# Nanobody substitutions against a protochlorophyllide reductase subunit B-like domain

The target was a light-independent protochlorophyllide reductase subunit B-like C-terminal domain-containing protein from a Gemmatimonadota bacterium, possibly just one domain of it.

Target sequence: MVTTGRDDAFTDDGQRTTEGAPAWSAAAQERLGRVPGFVRGMVKKIYADYARERGIAEITPAVMDTARAELGLEGM

Starting nanobody: EVQLVESGGGLVRAGGSLRLSCAASLRPFGGYLIIIGWFRQDPGKEREFVAAILASGSATSYPDSVKGRFTISKDNARNAVYLQMNNLKPEDTAVYYCAVLLIGPDGRLEKQYWGQGTQVTVSS

Here is the predicted structure of the unmutated complex.
């Protein structure tokens, strides 16, 4: 099945819809699955919160890379 | 290089409180998610996860056994991570270890650093 990258679940301007769980691409889920189990929930929450705060509807490996760079630099 | 020094352990009666400290000297690690955590080890048992915090301070995680009683926090100005332990029970008796975990781009735990441990003893 070929995904066109088009998402029928479009977000409007979102101010009345304050919370939505972002989607995780298959590749992002695979990457998350490699995180050690005892902190995987925390790491998942980190990326989900990052995406929510920035209006990102889908967490992809590229989103995860960007978040890690930003959070890593700030965490130093 | 990462240097971890735990302190704050001791003997306390059941129902009491202790605050553990971990002096964590960290260098920038580009490309990693950096997690700081506490683990404990009972005599004769495997190490048990107790608490974790993202190095940015924005997220925490706890197992059910300590949730509501233990709080991990981070003070960036002091380069310190704390574990506040309230309502302590005899089963909390263990050596407590501070750890720094580096999660790489592919999600794997690539590096881990451990302190030497601090003893916590809870008498009934």
């Amino acid at each position: 099945m070929v995904t066109t990258g088009r998402d029928d679940a479009f977000t409007d301007d979102g101010q009345r819809t304050t919370e939505g769980a972002p989607a995780w691409s298959a590749a992002a889920q695979e990457r998350l699955g490699r995180v050690p189990g005892f902190v995987r929930g925390m790491v998942k929450k980190i990326y989900a919160d990052y995406a929510r705060e920035r209006g990102i509807a889908e967490i992809t490996p590229a989103v995860m890379d960007t978040a890690r760079a930003e959070l890593g630099l700030e965490g130093m | 290089e990462v240097q971890l020094v735990e302190s704050g352990g001791g003997l306390v009666r059941a129902g009491g409180s202790l605050r553990l400290s971990c002096a964590a000297s960290l260098r920038p690690f580009g490309g990693y998610l950096i997690i700081i955590g506490w683990f404990r080890q009972d005599p004769g048992k495997e190490r048990e996860f107790v608490a974790a915090i993202l190095a940015s301070g924005s997220a925490t995680s706890y197992p059910d056994s300590v949730k509501g009683r233990f709080t991990i926090s981070k003070d960036n100005a002091r380069n310190a991570v704390y574990l506040q332990m309230n309502n302590l029970k005899p089963e909390d008796t263990a050596v407590y270890y501070c750890a720094v975990l580096l999660i790489g781009p592919d999600g794997r735990l690539e590096k881990q650093y451990w302190g030497q441990g601090t003893q916590v003893t809870v008498s009934s």

The site comprised a hydrophobic loop and helix (target Pro36, Phe38, Val39, Met42, Val43 and Ile46), nearby Arg31, Arg34 and Arg68, and the C-terminal tail ending at Met76. All structures and binding effects here were computed, and none were measured.

Each candidate was built on the incumbent, the best design so far, and compared with it. Numbering is sequential along each chain, and residues belong to the binder unless marked as the target's.

## Leu54 to Glu, Ala55 to Thr, Ser56 to Pro

This CDR2 candidate ranked about level with the starting design, which stayed. Glu54 still lay against target Ile46, Thr55 moved from target Gly75 to Met76, and Pro56 settled against target Leu71, Glu74 and Gly75. Gains and losses elsewhere, including Phe49's contact with target Phe38, may have cancelled out.

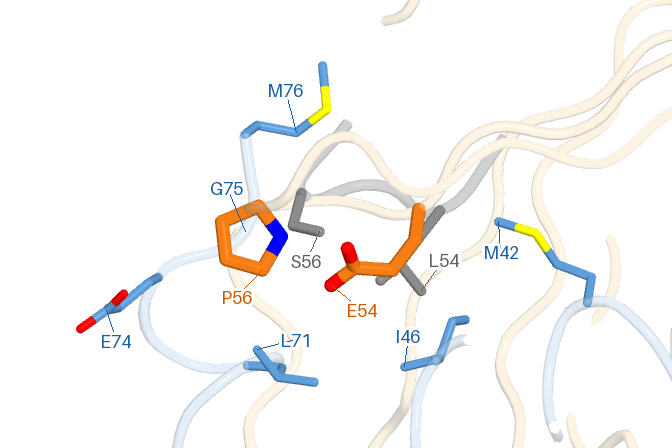
Ser56 to Pro and Leu54 to Glu near target Ile46, Leu71 and Glu74, with old side chains gray, new ones orange and target residues blue. Only one of the repeated predictions is pictured each time, with dashes for its possible hydrogen bonds; a bond that most other predictions lack is treated as absent in the text.

## Leu33 to Tyr, Leu54 to Met

The pair ranked lower. Leu33 in CDR1 had rested on target Val43, and Leu54 on target Ile46. The replacements may have fitted this hydrophobic helix less well, but no reliable pose emerged to show how.

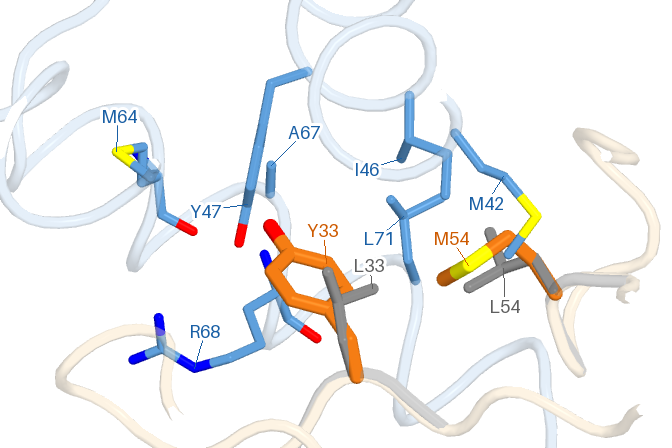
Leu33 to Tyr and Leu54 to Met, overlaid on the earlier pose, near target Ile46 and Tyr47.

## Gly31 to Trp, Thr60 to Asp, Ile103 to His

Predicted binding was weaker, and the pose was uncertain. Gly31 had made a backbone hydrogen bond to target Arg68, Thr60 had grazed target Met42, and Ile103 in CDR3 had covered target Val35 and Pro36. A polar histidine plausibly suited that nonpolar patch poorly, although its effect was not isolated.

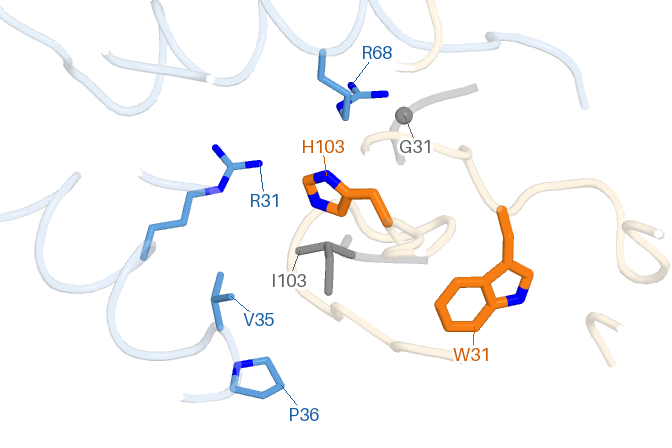
Ile103 to His and Gly31 to Trp near target Val35, Pro36 and Arg68.

## Ser56 to Asn, Ser61 to Thr

This CDR2 pair came out far ahead in the prediction and became the incumbent. Where Ser56 had only brushed the tail, the longer Asn56 hydrogen-bonded to the backbone of target Leu71 and leaned on target Leu73. Thr61, with its extra methyl group, kept target Met42 and also reached Val39. In CDR1, Gly31 and Ile34 gained contacts with target Glu74. Either substitution, or both, could have driven the gain.

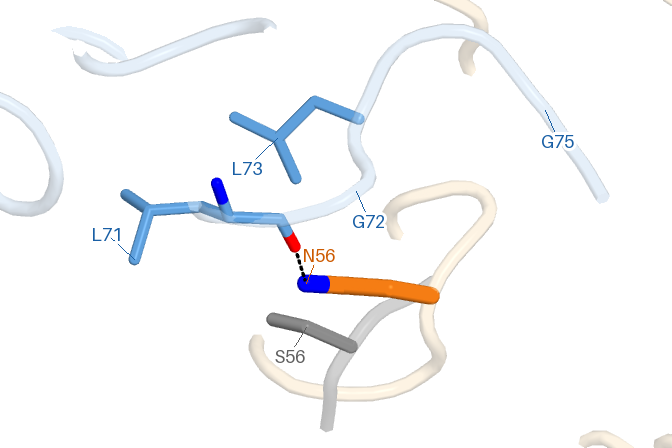
Ser56 to Asn near target Leu71 and Leu73.

## Phe29 to Ile, Ile35 to Leu, Asp106 to Glu

The candidate ranked lower. Glu106 in CDR3 added salt bridges to target Arg31 and Arg34, while in CDR1 Leu35 kept target Val39 and position 29 remained peripheral. However, Gly31 lost its bond to target Glu74, Asn56 left target Leu73, and Thr61 left target Val39. Those losses apparently outweighed the new charge pairing.

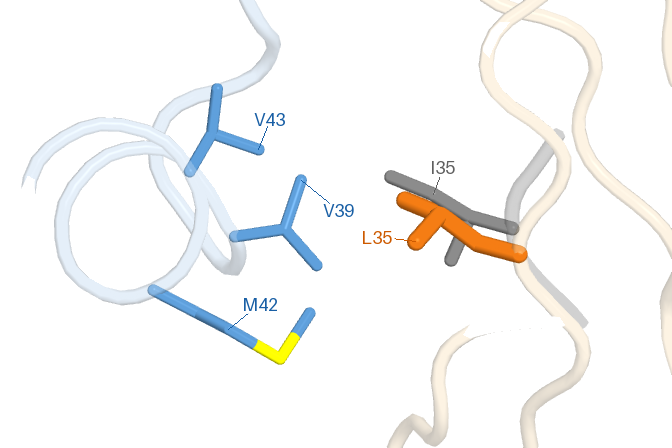
Ile35 to Leu near target Val39, Met42 and Val43.

## Ile34 to Leu, Leu101 to Ala

This pair came out behind in the prediction. Leu34 preserved the backbone pairing with target Leu73 and added contact with target Gly75. Ala101 in CDR3 no longer reached target Phe38 as leucine had, so uncovering that aromatic ring was the likelier cost.

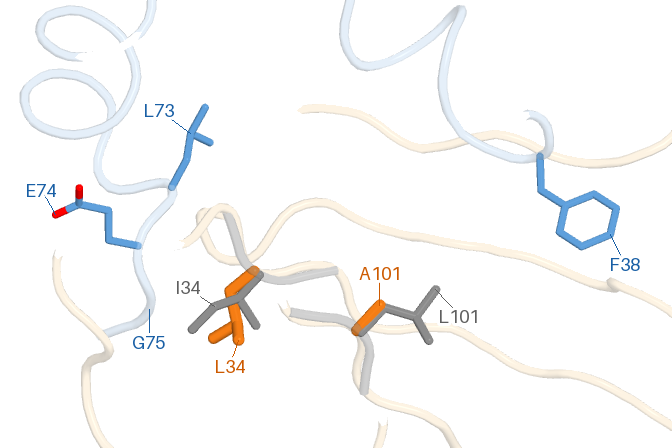
Ile34 to Leu and Leu101 to Ala near target Leu73 and Phe38.

## Thr61 to Gly, Gly107 to Val

Predicted binding was far weaker, with no dependable pose. Gly61 removed the side chain that had touched target Val39 and Met42. Gly107 in CDR3 had paired backbone to backbone with target Val35, a close approach that branched valine may have hindered.

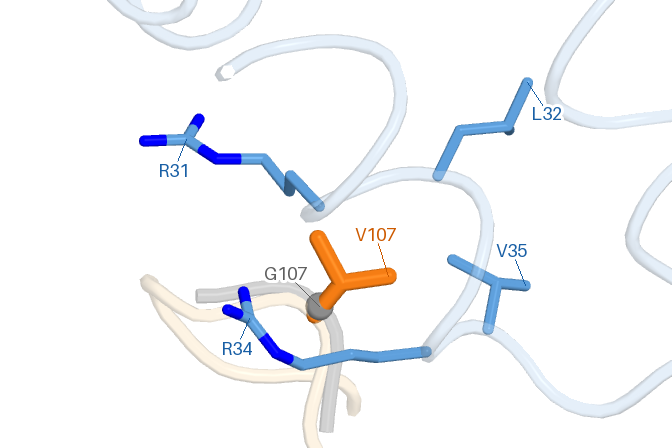
Gly107 to Val, overlaid on the earlier pose, near target Arg34 and Val35.

## Ala52 to Ser, Asn56 to Tyr, Ala59 to Val, Thr61 to Phe

These CDR2 substitutions ranked far lower. Ser52 pressed against target Met42, and Val59 and Phe61 reached target Lys45, but Tyr56 lost the bond to target Leu71. The pose moved, and Ile34 lost its hold on target Leu73 and Glu74. Added bulk along the helix may have pushed the binder away from the tail.

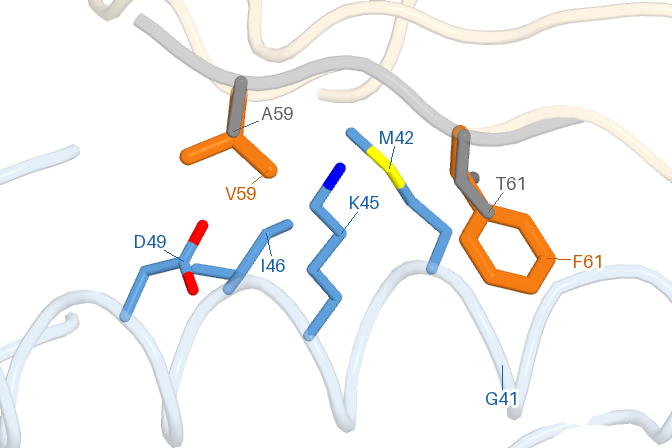
Thr61 to Phe and Ala59 to Val near target Met42 and Lys45, with the old binder overlaid on the new pose.

## Gly30 to Arg, Gly31 to Asp, Ile34 to Tyr, Asp106 to Glu

Predicted binding was stronger, making this the incumbent. Asp31 formed a salt bridge with target Arg68 and kept the backbone bond to target Glu74, despite their like charges. Tyr34 retained the pairing with target Leu73 and extended to Gly75, while Arg30 stayed marginal. Glu106 added a salt bridge to target Arg34. Charge pairing probably helped, although Glu106 had also appeared in a lower-ranking candidate.

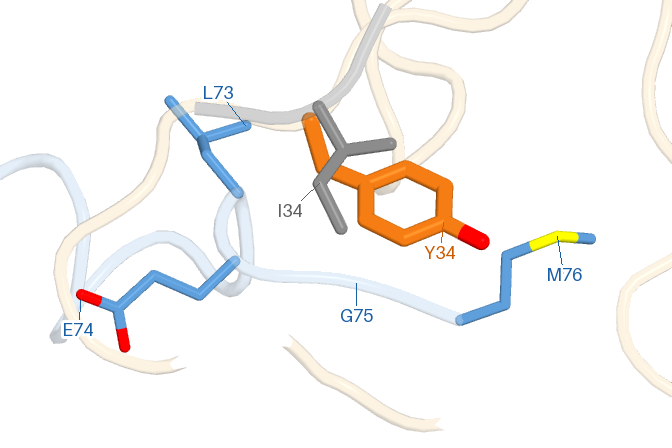
Ile34 to Tyr near target Leu73, Glu74 and Gly75.

## Pro105 to Glu, Glu106 to Gly, Gly107 to Gln

This CDR3 candidate fell far behind in the prediction. Glu105 lost proline's backbone bond to target Arg31, and Gly106 gave up the salt bridge to target Arg34. Gln107 reached target Arg31, Tyr47 and Met64, hydrogen-bonding to Tyr47, but the pairing with target Val35 disappeared. In the altered pose, Phe29 and Asp31 lost their bonds to target Glu74, and Asp31 its salt bridge.

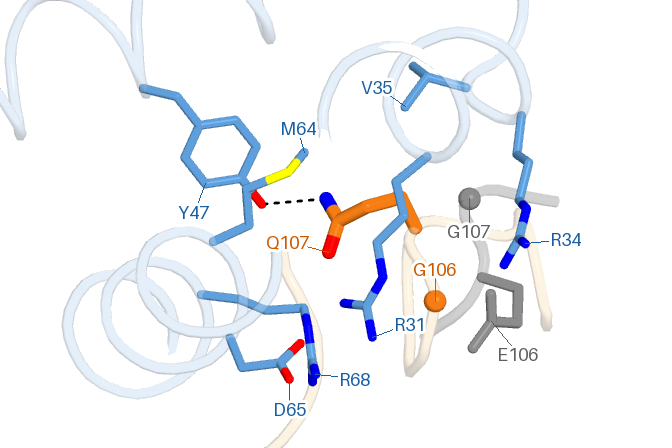
Gly107 to Gln and Glu106 to Gly near target Arg34, Val35 and Tyr47.

## Pro28 to Thr, Gly107 to Gln

The pair ranked far lower. Thr28 in CDR1 met target Met76 more closely than proline had. Gln107 bonded to target Tyr47 and this time kept the Val35 pairing, yet the binder moved and lost the same CDR1 interactions.

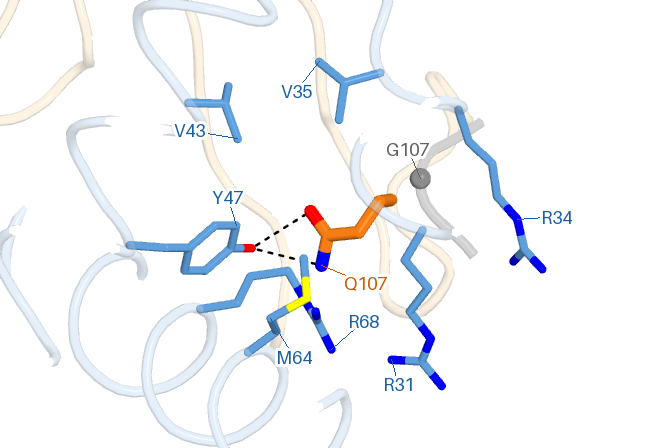
Gly107 to Gln near target Val35, Val43 and Tyr47.

## Pro105 to Glu, Gly107 to Gln

Predicted binding was much weaker. Glu105 lost the bond to target Arg31, while Gln107 again engaged target Val35 and Tyr47 in a displaced pose. Glutamine was never tried alone, but the recurring shift suggested that a side chain at 107 could fit only by repositioning the binder.

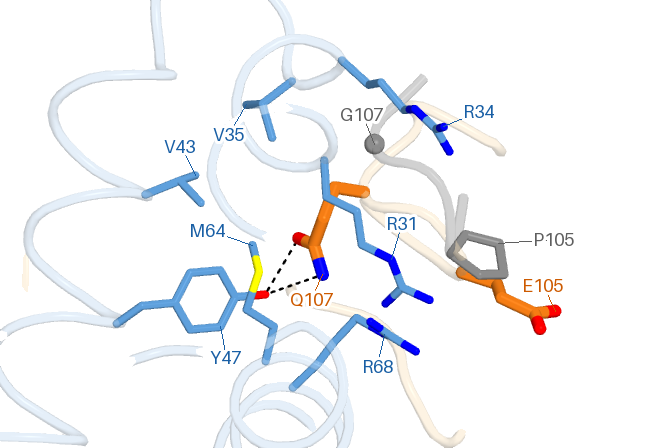
Gly107 to Gln and Pro105 to Glu near target Arg31, Val35 and Tyr47.

## Tyr32 to His, Tyr34 to Phe, Arg108 to Trp

The ranking was essentially unchanged, and the incumbent stayed. His32 remained at the interface's edge, and Phe34 reproduced tyrosine's tail contacts, suggesting the hydroxyl was dispensable. Trp108 in CDR3 still lay against target Arg34, removing a like-charge pairing without evident benefit.

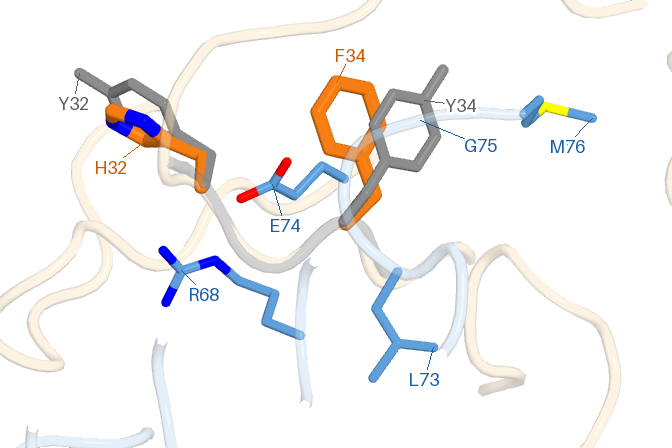
Tyr34 to Phe and Tyr32 to His near target Arg68, Leu73 and Glu74.

## Asp31 to Pro, Leu33 to Ala, Tyr34 to Phe, Ala59 to His

This candidate came out behind in the prediction. Pro31 replaced the salt bridge to target Arg68 with a backbone bond, and Ala33 lost leucine's fit against target Val43, Arg68 and Leu73. Phe34 slipped off the tail, while His59 kept target Met42 and Ile46. Since Phe34 had been tolerated before, its altered neighbours were the likelier cause.

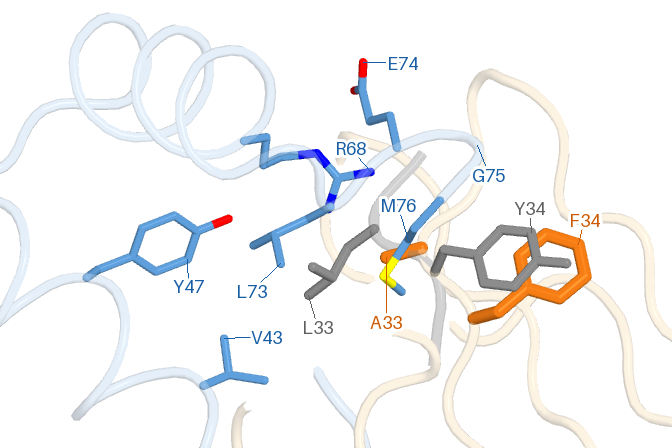
Leu33 to Ala and Tyr34 to Phe near target Val43, Arg68 and Leu73.

## Leu54 to Thr, Ala55 to Ser

The prediction ranked this CDR2 pair far lower. Thr54 kept target Met42 and Ile46, but both positions lost target Leu73. The pose changed, and CDR1's bonds to target Glu74 broke. These more polar residues probably held the tail's leucine poorly.

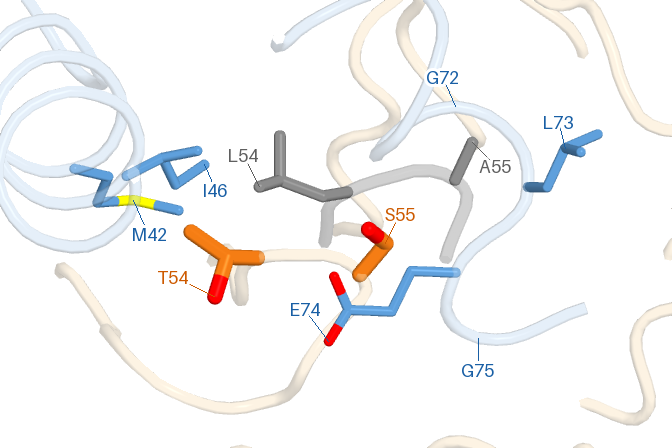
Leu54 to Thr and Ala55 to Ser near target Met42, Ile46 and Leu73.

## Asp31 to Trp, Leu33 to Tyr, Asn56 to Val, Glu106 to Gln

Predicted binding was far weaker. Trp31 and Gln106 lost the salt bridges to target Arg68 and Arg34. Val56, lacking an amide, lost the bond to target Leu71 and touched Met76 instead, and Tyr34 came unpaired from target Leu73. Tyr33's new hydrogen bond to target Tyr47 evidently did not compensate.

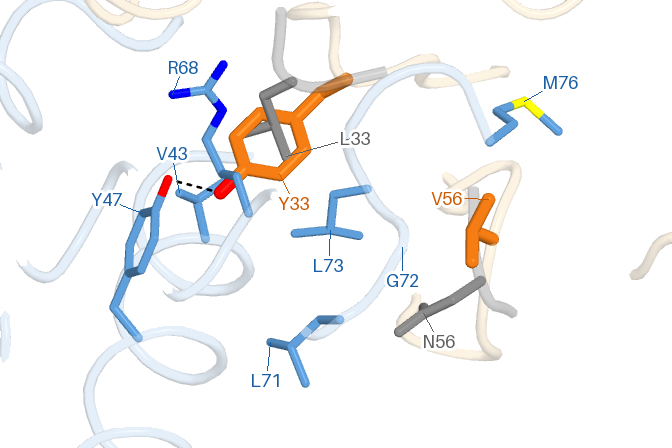
Leu33 to Tyr and Asn56 to Val near target Tyr47, Leu71 and Met76.

## Tyr34 to Lys, Pro105 to Glu, Glu106 to Gly

This candidate ranked higher and became the incumbent. Lys34 exchanged the pairing with target Leu73 for hydrogen bonds to the backbone of target Gly72 and Met76, plausibly because its flexible amine suited the tail's carbonyls. Arg30 gained target Leu73, and Leu33 gained target Tyr47.

The other contacts did not explain the gain. Glu105 sat near the like-charged target Asp65, Gly106 kept only the backbone bond to target Arg34, and Asp31 lost its salt bridge. CDR1 also lost its bonds to target Glu74. Glu105 and Gly106 had earlier accompanied Gln107 in a large loss, which cast further suspicion on the glutamine.

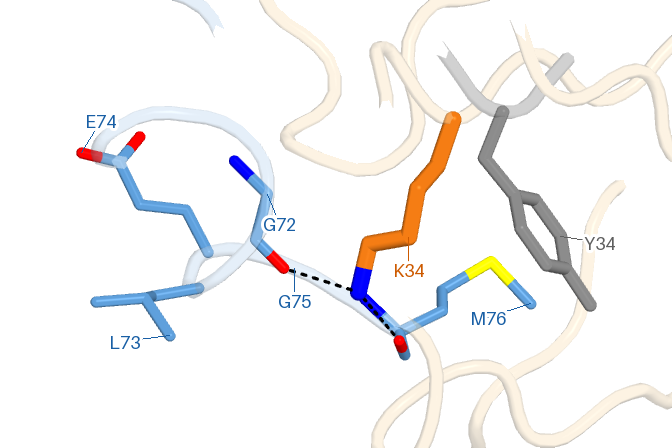
Tyr34 to Lys near target Gly72 and Met76.

## The final design

The best design ranked far above the start and had a confidently predicted interface. It carried Arg30, Asp31, Lys34, Asn56, Thr61, Glu105 and Gly106.

Final sequence: EVQLVESGGGLVRAGGSLRLSCAASLRPFRDYLKIIGWFRQDPGKEREFVAAILANGSATTYPDSVKGRFTISKDNARNAVYLQMNNLKPEDTAVYYCAVLLIGEGGRLEKQYWGQGTQVTVSS

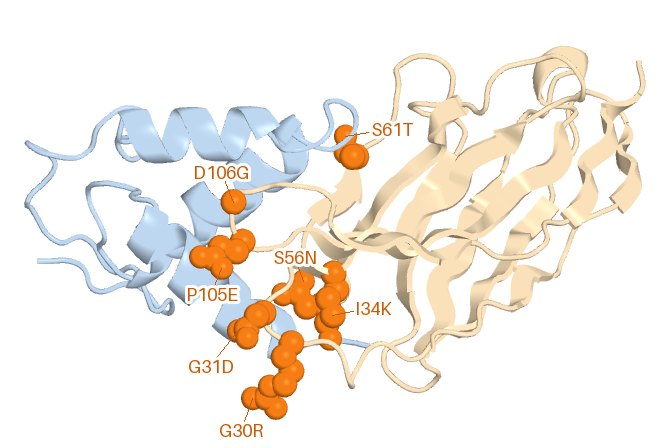
The final complex, with the target pale blue, the binder pale orange and side chains that differ from the start as orange spheres.

## What the predictions favor

The predictions favor nonpolar cover for the target's hydrophobic loop and helix. Leu101 and framework Phe39 and Phe49 met target Phe38, while Ile103 and Leu109 met target Pro36. Leu33, Ile35, Leu54, Ala59 and Thr61 lined the stretch from target Val39 to Tyr47.

At the tail, they favor hydrogen-bonding side chains, notably Lys34 and Asn56, the latter finally bonding to target Glu74. In CDR3, they favor Gly107 paired with the backbone of target Val35. Salt bridges to the target's arginines appeared optional.

Although no substitution was tested alone, the predictions argue against a side chain at 107, shrinking Leu33 or Leu101, small polar residues at both 54 and 55, and crowding CDR2 with aromatic rings.